# Nanobody substitutions against a Myb-like domain

The target is a Myb-like domain-containing protein from Mesangiospermae.

Target sequence: MSSSQSQGSTGTWTAKQNKAFEKALAVYDMDTPDRWSNIAKAVGGNKTAEEVKRHYDILVHDILFIESGGVPFPNYKDH

Starting nanobody, numbered sequentially rather than by an antibody scheme: QVQLQESGGGLVQAGGSLRLSCAASGTTVSNRPFGWYRQAPGKEREFVATINSDGIITYADSVKGRFTISRDNAKNTVYLQMNSLKPEDTAVYYCAVVMVRGGLRLYWGQGTQVTVSS

Every structure here, and every verdict on whether binding rises, falls or holds, is computed rather than measured.

## CDR3 beside the target's Ile63

What happens if the binder's CDR3 takes Leu106Val? Predicted binding is sharply reduced. Leu106 rests against the target's Ile63 and Ser68, and the shorter valine may not reach them, though the variant yields no reliable pose to confirm this. The starting design remains the incumbent, the best so far.

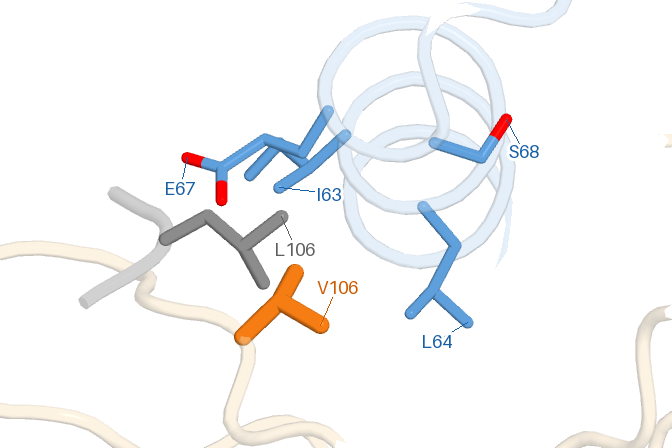
Leu106Val near the target's Ile63 and Ser68, with the old side chain gray, the new one orange and target residues blue. Here and below, any dashes link polar atoms that lie close in one sampled model; the text goes by what most predictions agree on, which may be fewer bonds.

How does Leu106Thr fare alongside Val100Ile in CDR3 and Ser30Gly in CDR1? The combination ranks far lower. In the incumbent, Val100 meets the target's Leu25 and Ser30 grazes its Met30. The variant cannot be placed with confidence; losing Leu106 is a plausible cause, but this step does not isolate it.

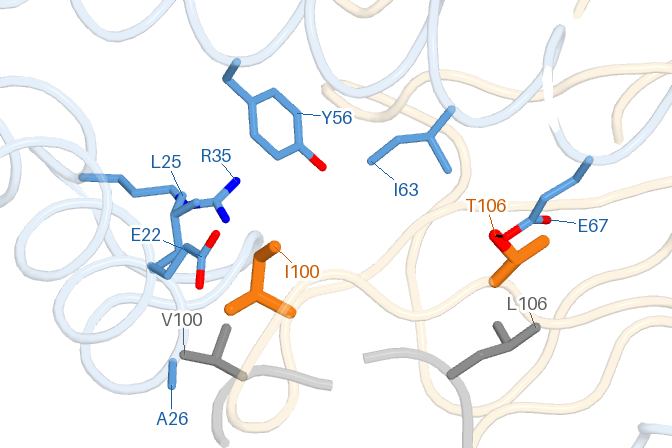
Val100Ile and Leu106Thr, with the target's Leu25, Ala26 and Ile63.

## CDR1 and CDR2 near the target's Met30 and Tyr56

Does Asn31Leu, in CDR1, make a difference? Predicted binding is essentially unchanged. Both the polar amide and the hydrophobic leucine lie against Met30 in a target loop, so extra hydrophobicity seems to offer little here. Asn31 stays.

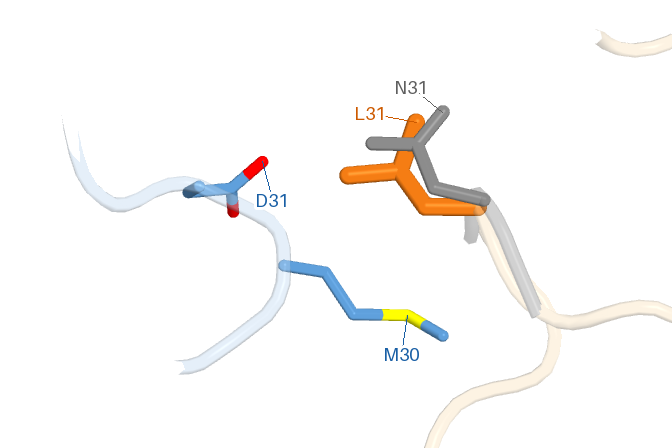
Asn31Leu beside the target's Met30 and Asp31.

What about Ser53Ile in CDR2? This is a better predicted binder and becomes the incumbent. Serine touches the target's Tyr56 and hydrogen-bonds to its Asp57, while isoleucine keeps only the Tyr56 contact. The pose shifts, and the binder's Arg32 leaves the target's Met30 for a salt bridge with its Asp29. Nonpolar packing against the aromatic ring, or the new seating, may outweigh the lost hydrogen bond.

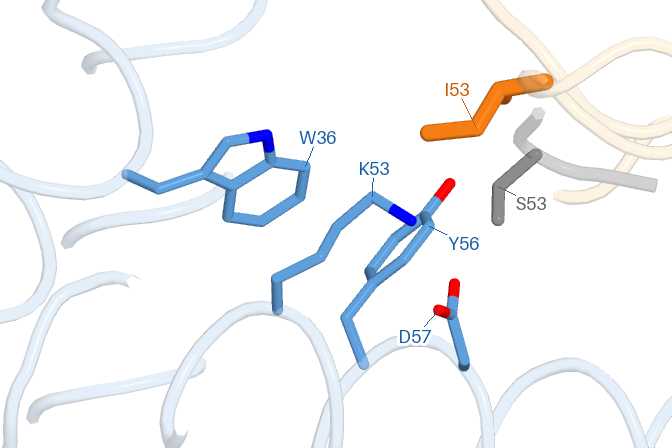
Ser53Ile among the target's Trp36, Lys53, Tyr56 and Asp57.

Next door, what does Asp54Glu do? The predicted effect is strongly negative. Either acid forms a salt bridge with the target's Lys53 and sits near the like-charged Asp57. With the longer one, however, the binder shifts: Arg32 trades the target's Asp29 for Met30, and Leu106 trades the target's Ser68 for Glu67. Keeping the same charge pairing with a longer side chain may disturb the wider fit.

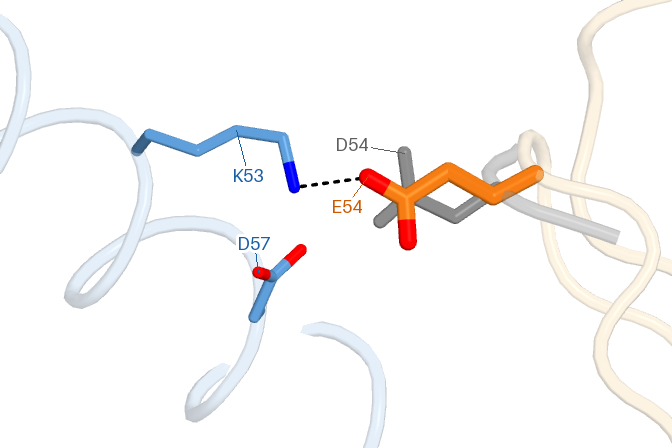
Asp54Glu facing the target's Lys53 and Asp57.

## The CDRs along the target's helices

How does CDR3 respond to Val100Trp? The variant underperforms badly in silico. The incumbent's valine nestles against the target's Leu25 and Ala26, whereas tryptophan gives no dependable model of the complex. Its large ring system is probably too bulky for the space.

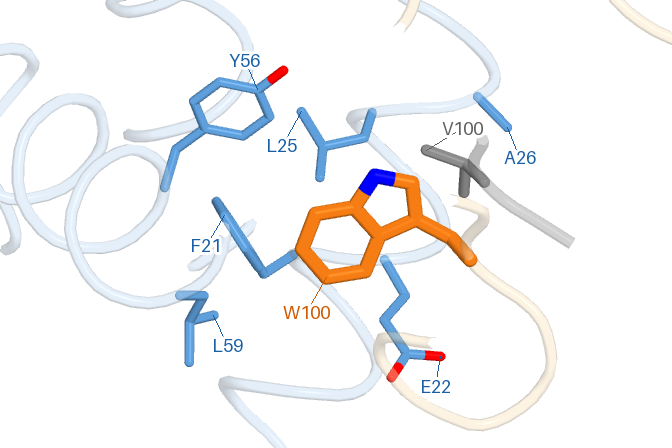
Val100Trp with the target's Glu22, Leu25, Ala26 and Tyr56.

What if Pro33Asp in CDR1 joins Ile53Ser and Thr58Tyr in CDR2? This design ranks lower. Asp33 retains proline's contact with the target's Val60 and adds a hydrogen bond to its Tyr56, while Tyr58, like threonine, meets the target's Phe65. Residue 53 moves from the target's Tyr56 to its Met30, and the binder's Arg32 loses its salt bridge. Undoing the helpful isoleucine may explain the drop, but the effects are entangled.

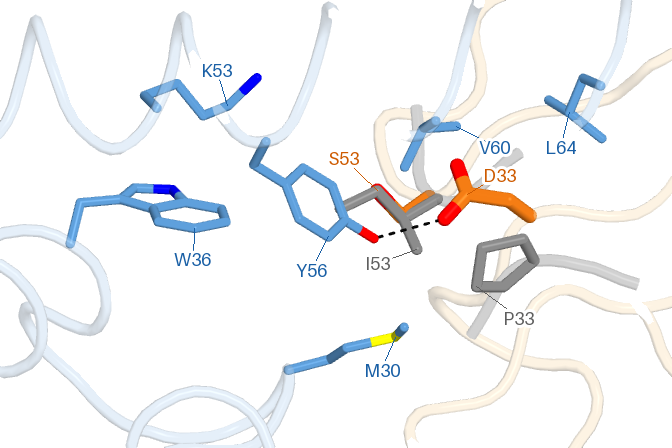
Pro33Asp and Ile53Ser near the target's Met30, Tyr56 and Val60.

Does exchanging isomers in CDR3, with Leu104Ile, matter? Predicted binding is greatly reduced. Leu104 sits in a hydrophobic patch formed by the target's Leu25, Tyr56, Leu59 and Ile63, and no trustworthy pose emerges with isoleucine. Since the two are similarly nonpolar, the position of the branch is the likely issue.

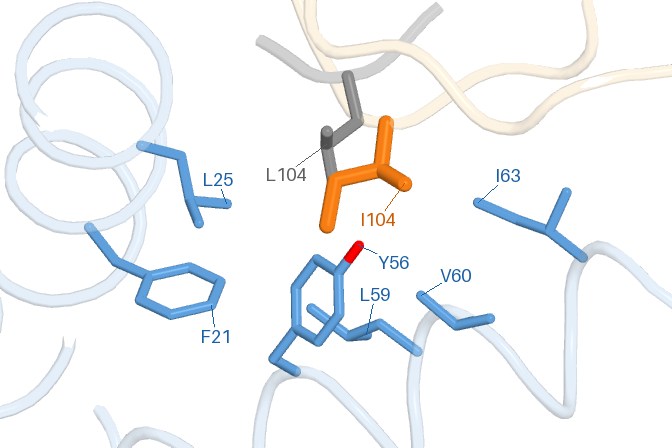
Leu104Ile amid the target's Leu25, Tyr56, Leu59 and Ile63.

What comes of Leu104Phe and Gly102Gln in CDR3, together with Pro33Arg? The result is a much poorer predicted binder, with an uncertain pose. Each substitution adds bulk: in the hydrophobic patch, where Gly102 brushes the target's Glu22, and where Pro33 meets the target's Val60. Crowding is plausible, though no one site can be blamed.

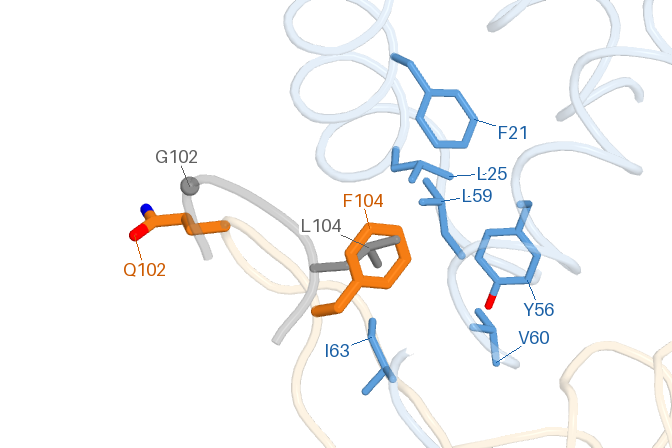
Leu104Phe and Gly102Gln, with the target's Leu25, Tyr56, Leu59 and Ile63.

Where does Leu106Met leave the design? It ranks far below the incumbent. Methionine is hydrophobic and long enough to stand in for leucine against the target's Ile63 and Ser68, yet no convincing complex results. Taken with valine, this suggests that leucine's shape matters as well as its reach.

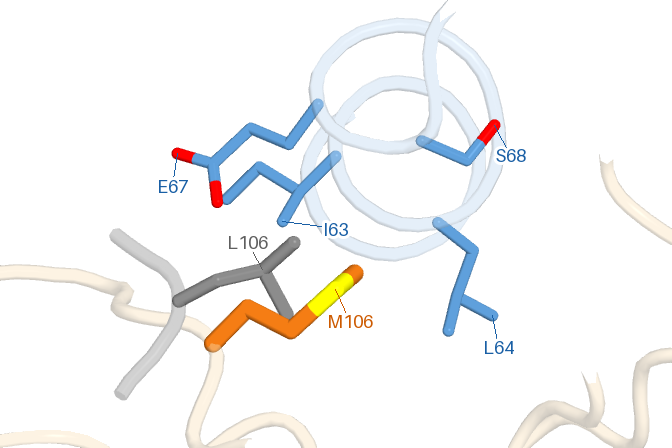
Leu106Met beside the target's Ile63, Leu64, Glu67 and Ser68.

What is the effect of Val100Thr in CDR3? Predicted binding is reduced. Threonine keeps the contact with the target's Leu25 but loses Ala26, while the binder's Asn31 gains a hydrogen bond to the target's Asp31. Threonine resembles valine in shape, so the cost probably comes from placing a hydroxyl on a nonpolar surface.

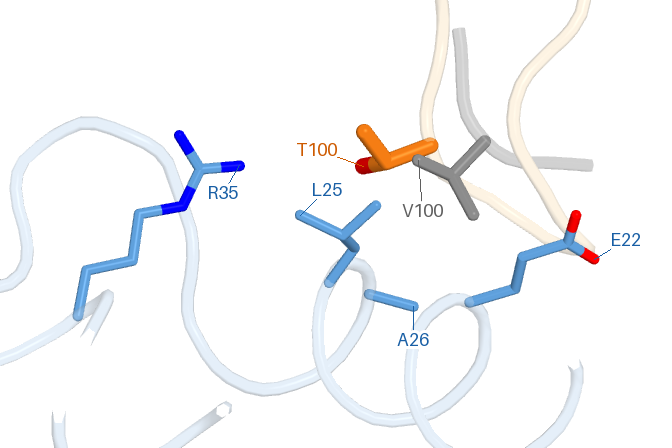
Val100Thr next to the target's Leu25 and Ala26.

## CDR2 near the target's Trp36 and Tyr56

How does an aromatic substitution, Ile53Tyr, compare? It underperforms in silico by a wide margin. Beyond isoleucine's contact with the target's Tyr56, tyrosine reaches the target's Met30, Trp36 and Lys53, hydrogen-bonding to the last. The pose shifts, easing the binder's Asp54 away from the target's Asp57 but breaking Arg32's salt bridge and Leu106's contact with the target's Ser68. The local gains seem to come at the expense of overall fit.

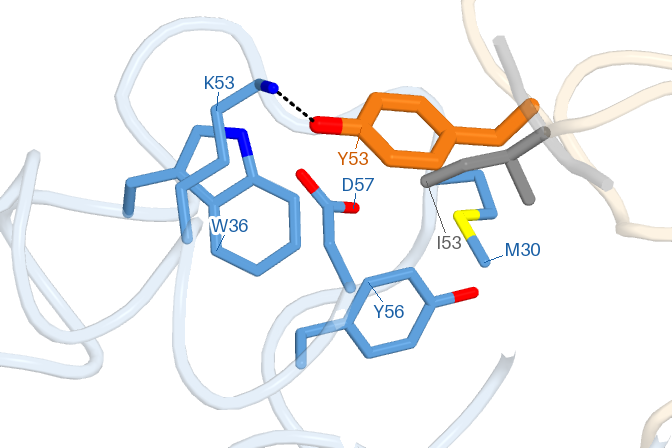
Ile53Tyr among the target's Met30, Trp36, Lys53 and Tyr56.

And Ile53Leu? The predicted effect is large and negative. Isoleucine leans on the target's Tyr56, but the leucine variant has no credible pose, so contacts cannot explain the difference. Isoleucine's branch near the backbone may give a nonpolar fit that serine, tyrosine and leucine cannot copy.

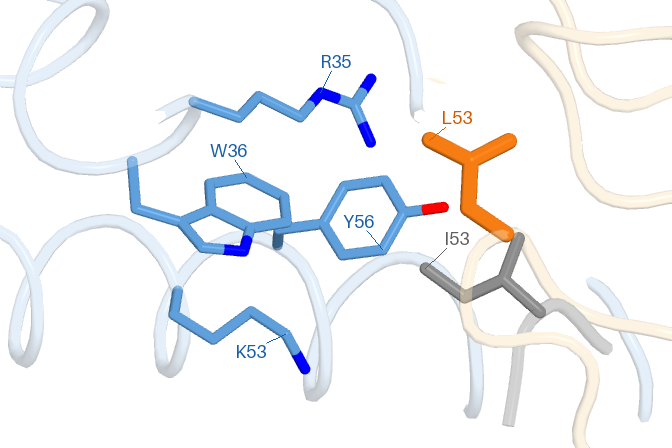
Ile53Leu with the target's Trp36, Lys53 and Tyr56.

## CDR1 and the target's Met30–Asp31 loop

What follows from Ser30Arg and Pro33Asp in CDR1, with Arg101Asp in CDR3? Predicted binding is improved, and all three pass into the new incumbent. Ser30 has no lasting partner, whereas Arg30 forms a salt bridge with the target's Asp31. Asp33 again keeps the target's Val60 contact and hydrogen-bonds to its Tyr56, and residue 101 has no stable contact in either form. The new polar pairings may drive the gain, although none is tested alone. The binder's Arg32 loses its bridge to the target's Asp29, so that link appears dispensable.

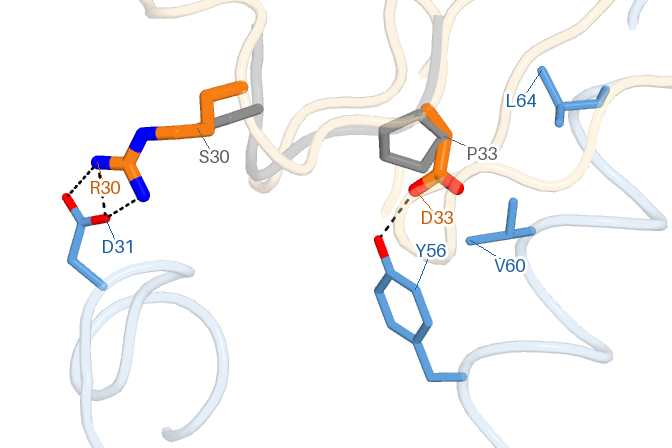
Pro33Asp and Ser30Arg, with the target's Asp31, Tyr56 and Val60.

In this setting, what does Asn31Gly do? It outperforms the incumbent in silico and is carried forward. Glycine only skims the target's Met30, where asparagine rests against it, but the binder's Asp33 now packs against the target's Tyr56. Since leucine was neutral here, the side chain may contribute little, and glycine's backbone freedom may let CDR1 settle more closely.

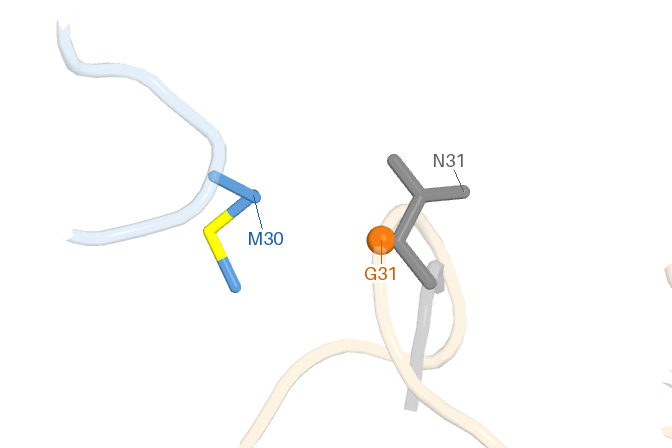
Asn31Gly beside the target's Met30.

## CDR3 and the hydrophobic patch

With CDR1 remodelled, how does Leu104Ile fare? It ranks lower, though by less than before. This time there is a pose to inspect: isoleucine keeps the target's Leu25, Leu59 and Ile63 but loses Tyr56, and the binder's Val100 parts from the target's Ala26. That supports the idea that leucine spans the patch better.

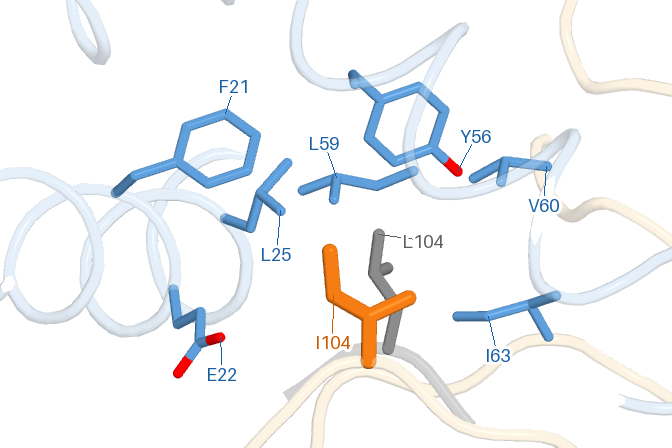
Leu104Ile with the target's Leu25, Tyr56, Leu59 and Ile63.

What about Gly31Ala in CDR1, combined with Gly102Asn and Leu106Tyr in CDR3? This step gives a far poorer predicted binder, whose placement is unresolved. In the incumbent, the glycines lightly touch the target's Met30 and Glu22, and Leu106 lies against its Ile63. The drop matches the other replacements of Leu106, but losing either glycine could also contribute.

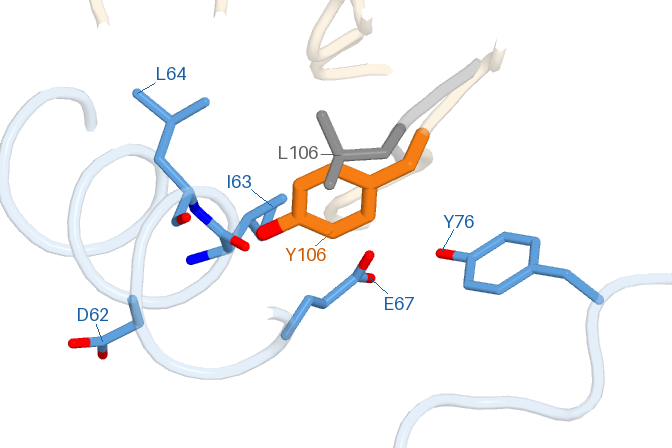
Leu106Tyr, laid onto the earlier design's pose, near the target's Ile63, Leu64 and Glu67.

## The whole interface

The best design overall carries Ser30Arg, Asn31Gly, Pro33Asp, Ser53Ile and Arg101Asp. It is a far better predicted binder than the start, and its interface is modelled with confidence.

Final sequence: QVQLQESGGGLVQAGGSLRLSCAASGTTVRGRDFGWYRQAPGKEREFVATINIDGIITYADSVKGRFTISRDNAKNTVYLQMNSLKPEDTAVYYCAVVMVDGGLRLYWGQGTQVTVSS

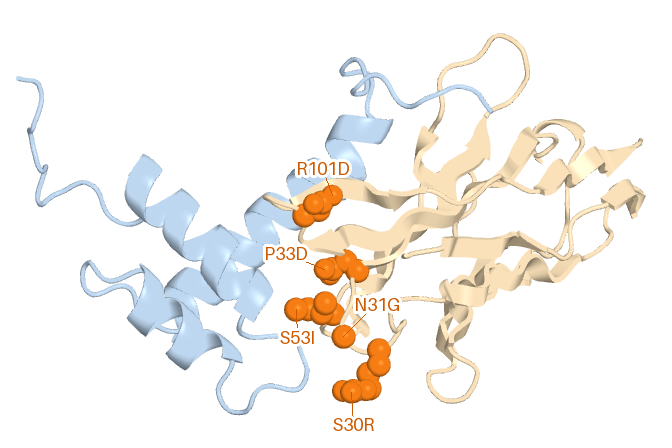
The final complex, with the target pale blue, the binder pale orange and side chains that differ from the start as orange spheres.

The predictions favor closely fitted aliphatic side chains on this target's helices: Val100 against its Leu25 and Ala26, Leu104 in the patch around its Leu59, Leu106 against its Ile63, and Ile53 against its Trp36 and Tyr56. The binder's Tyr37, Phe47, Thr50, Thr58 and Val98 cover the surface around the target's Leu64 and Phe65, though none was varied alone.

Around this core, they favor a flexible Gly31 and a short acid, Asp54, facing the target's Lys53. Arg30 paired with the target's Asp31 and Asp33 paired with its Tyr56 are supported only as a set with Asp101.

They argue against bulk or polarity at binder position 100, leucine or tyrosine at 53, a longer acid at 54, and replacing the leucine at 104 or 106, even with a close chemical relative.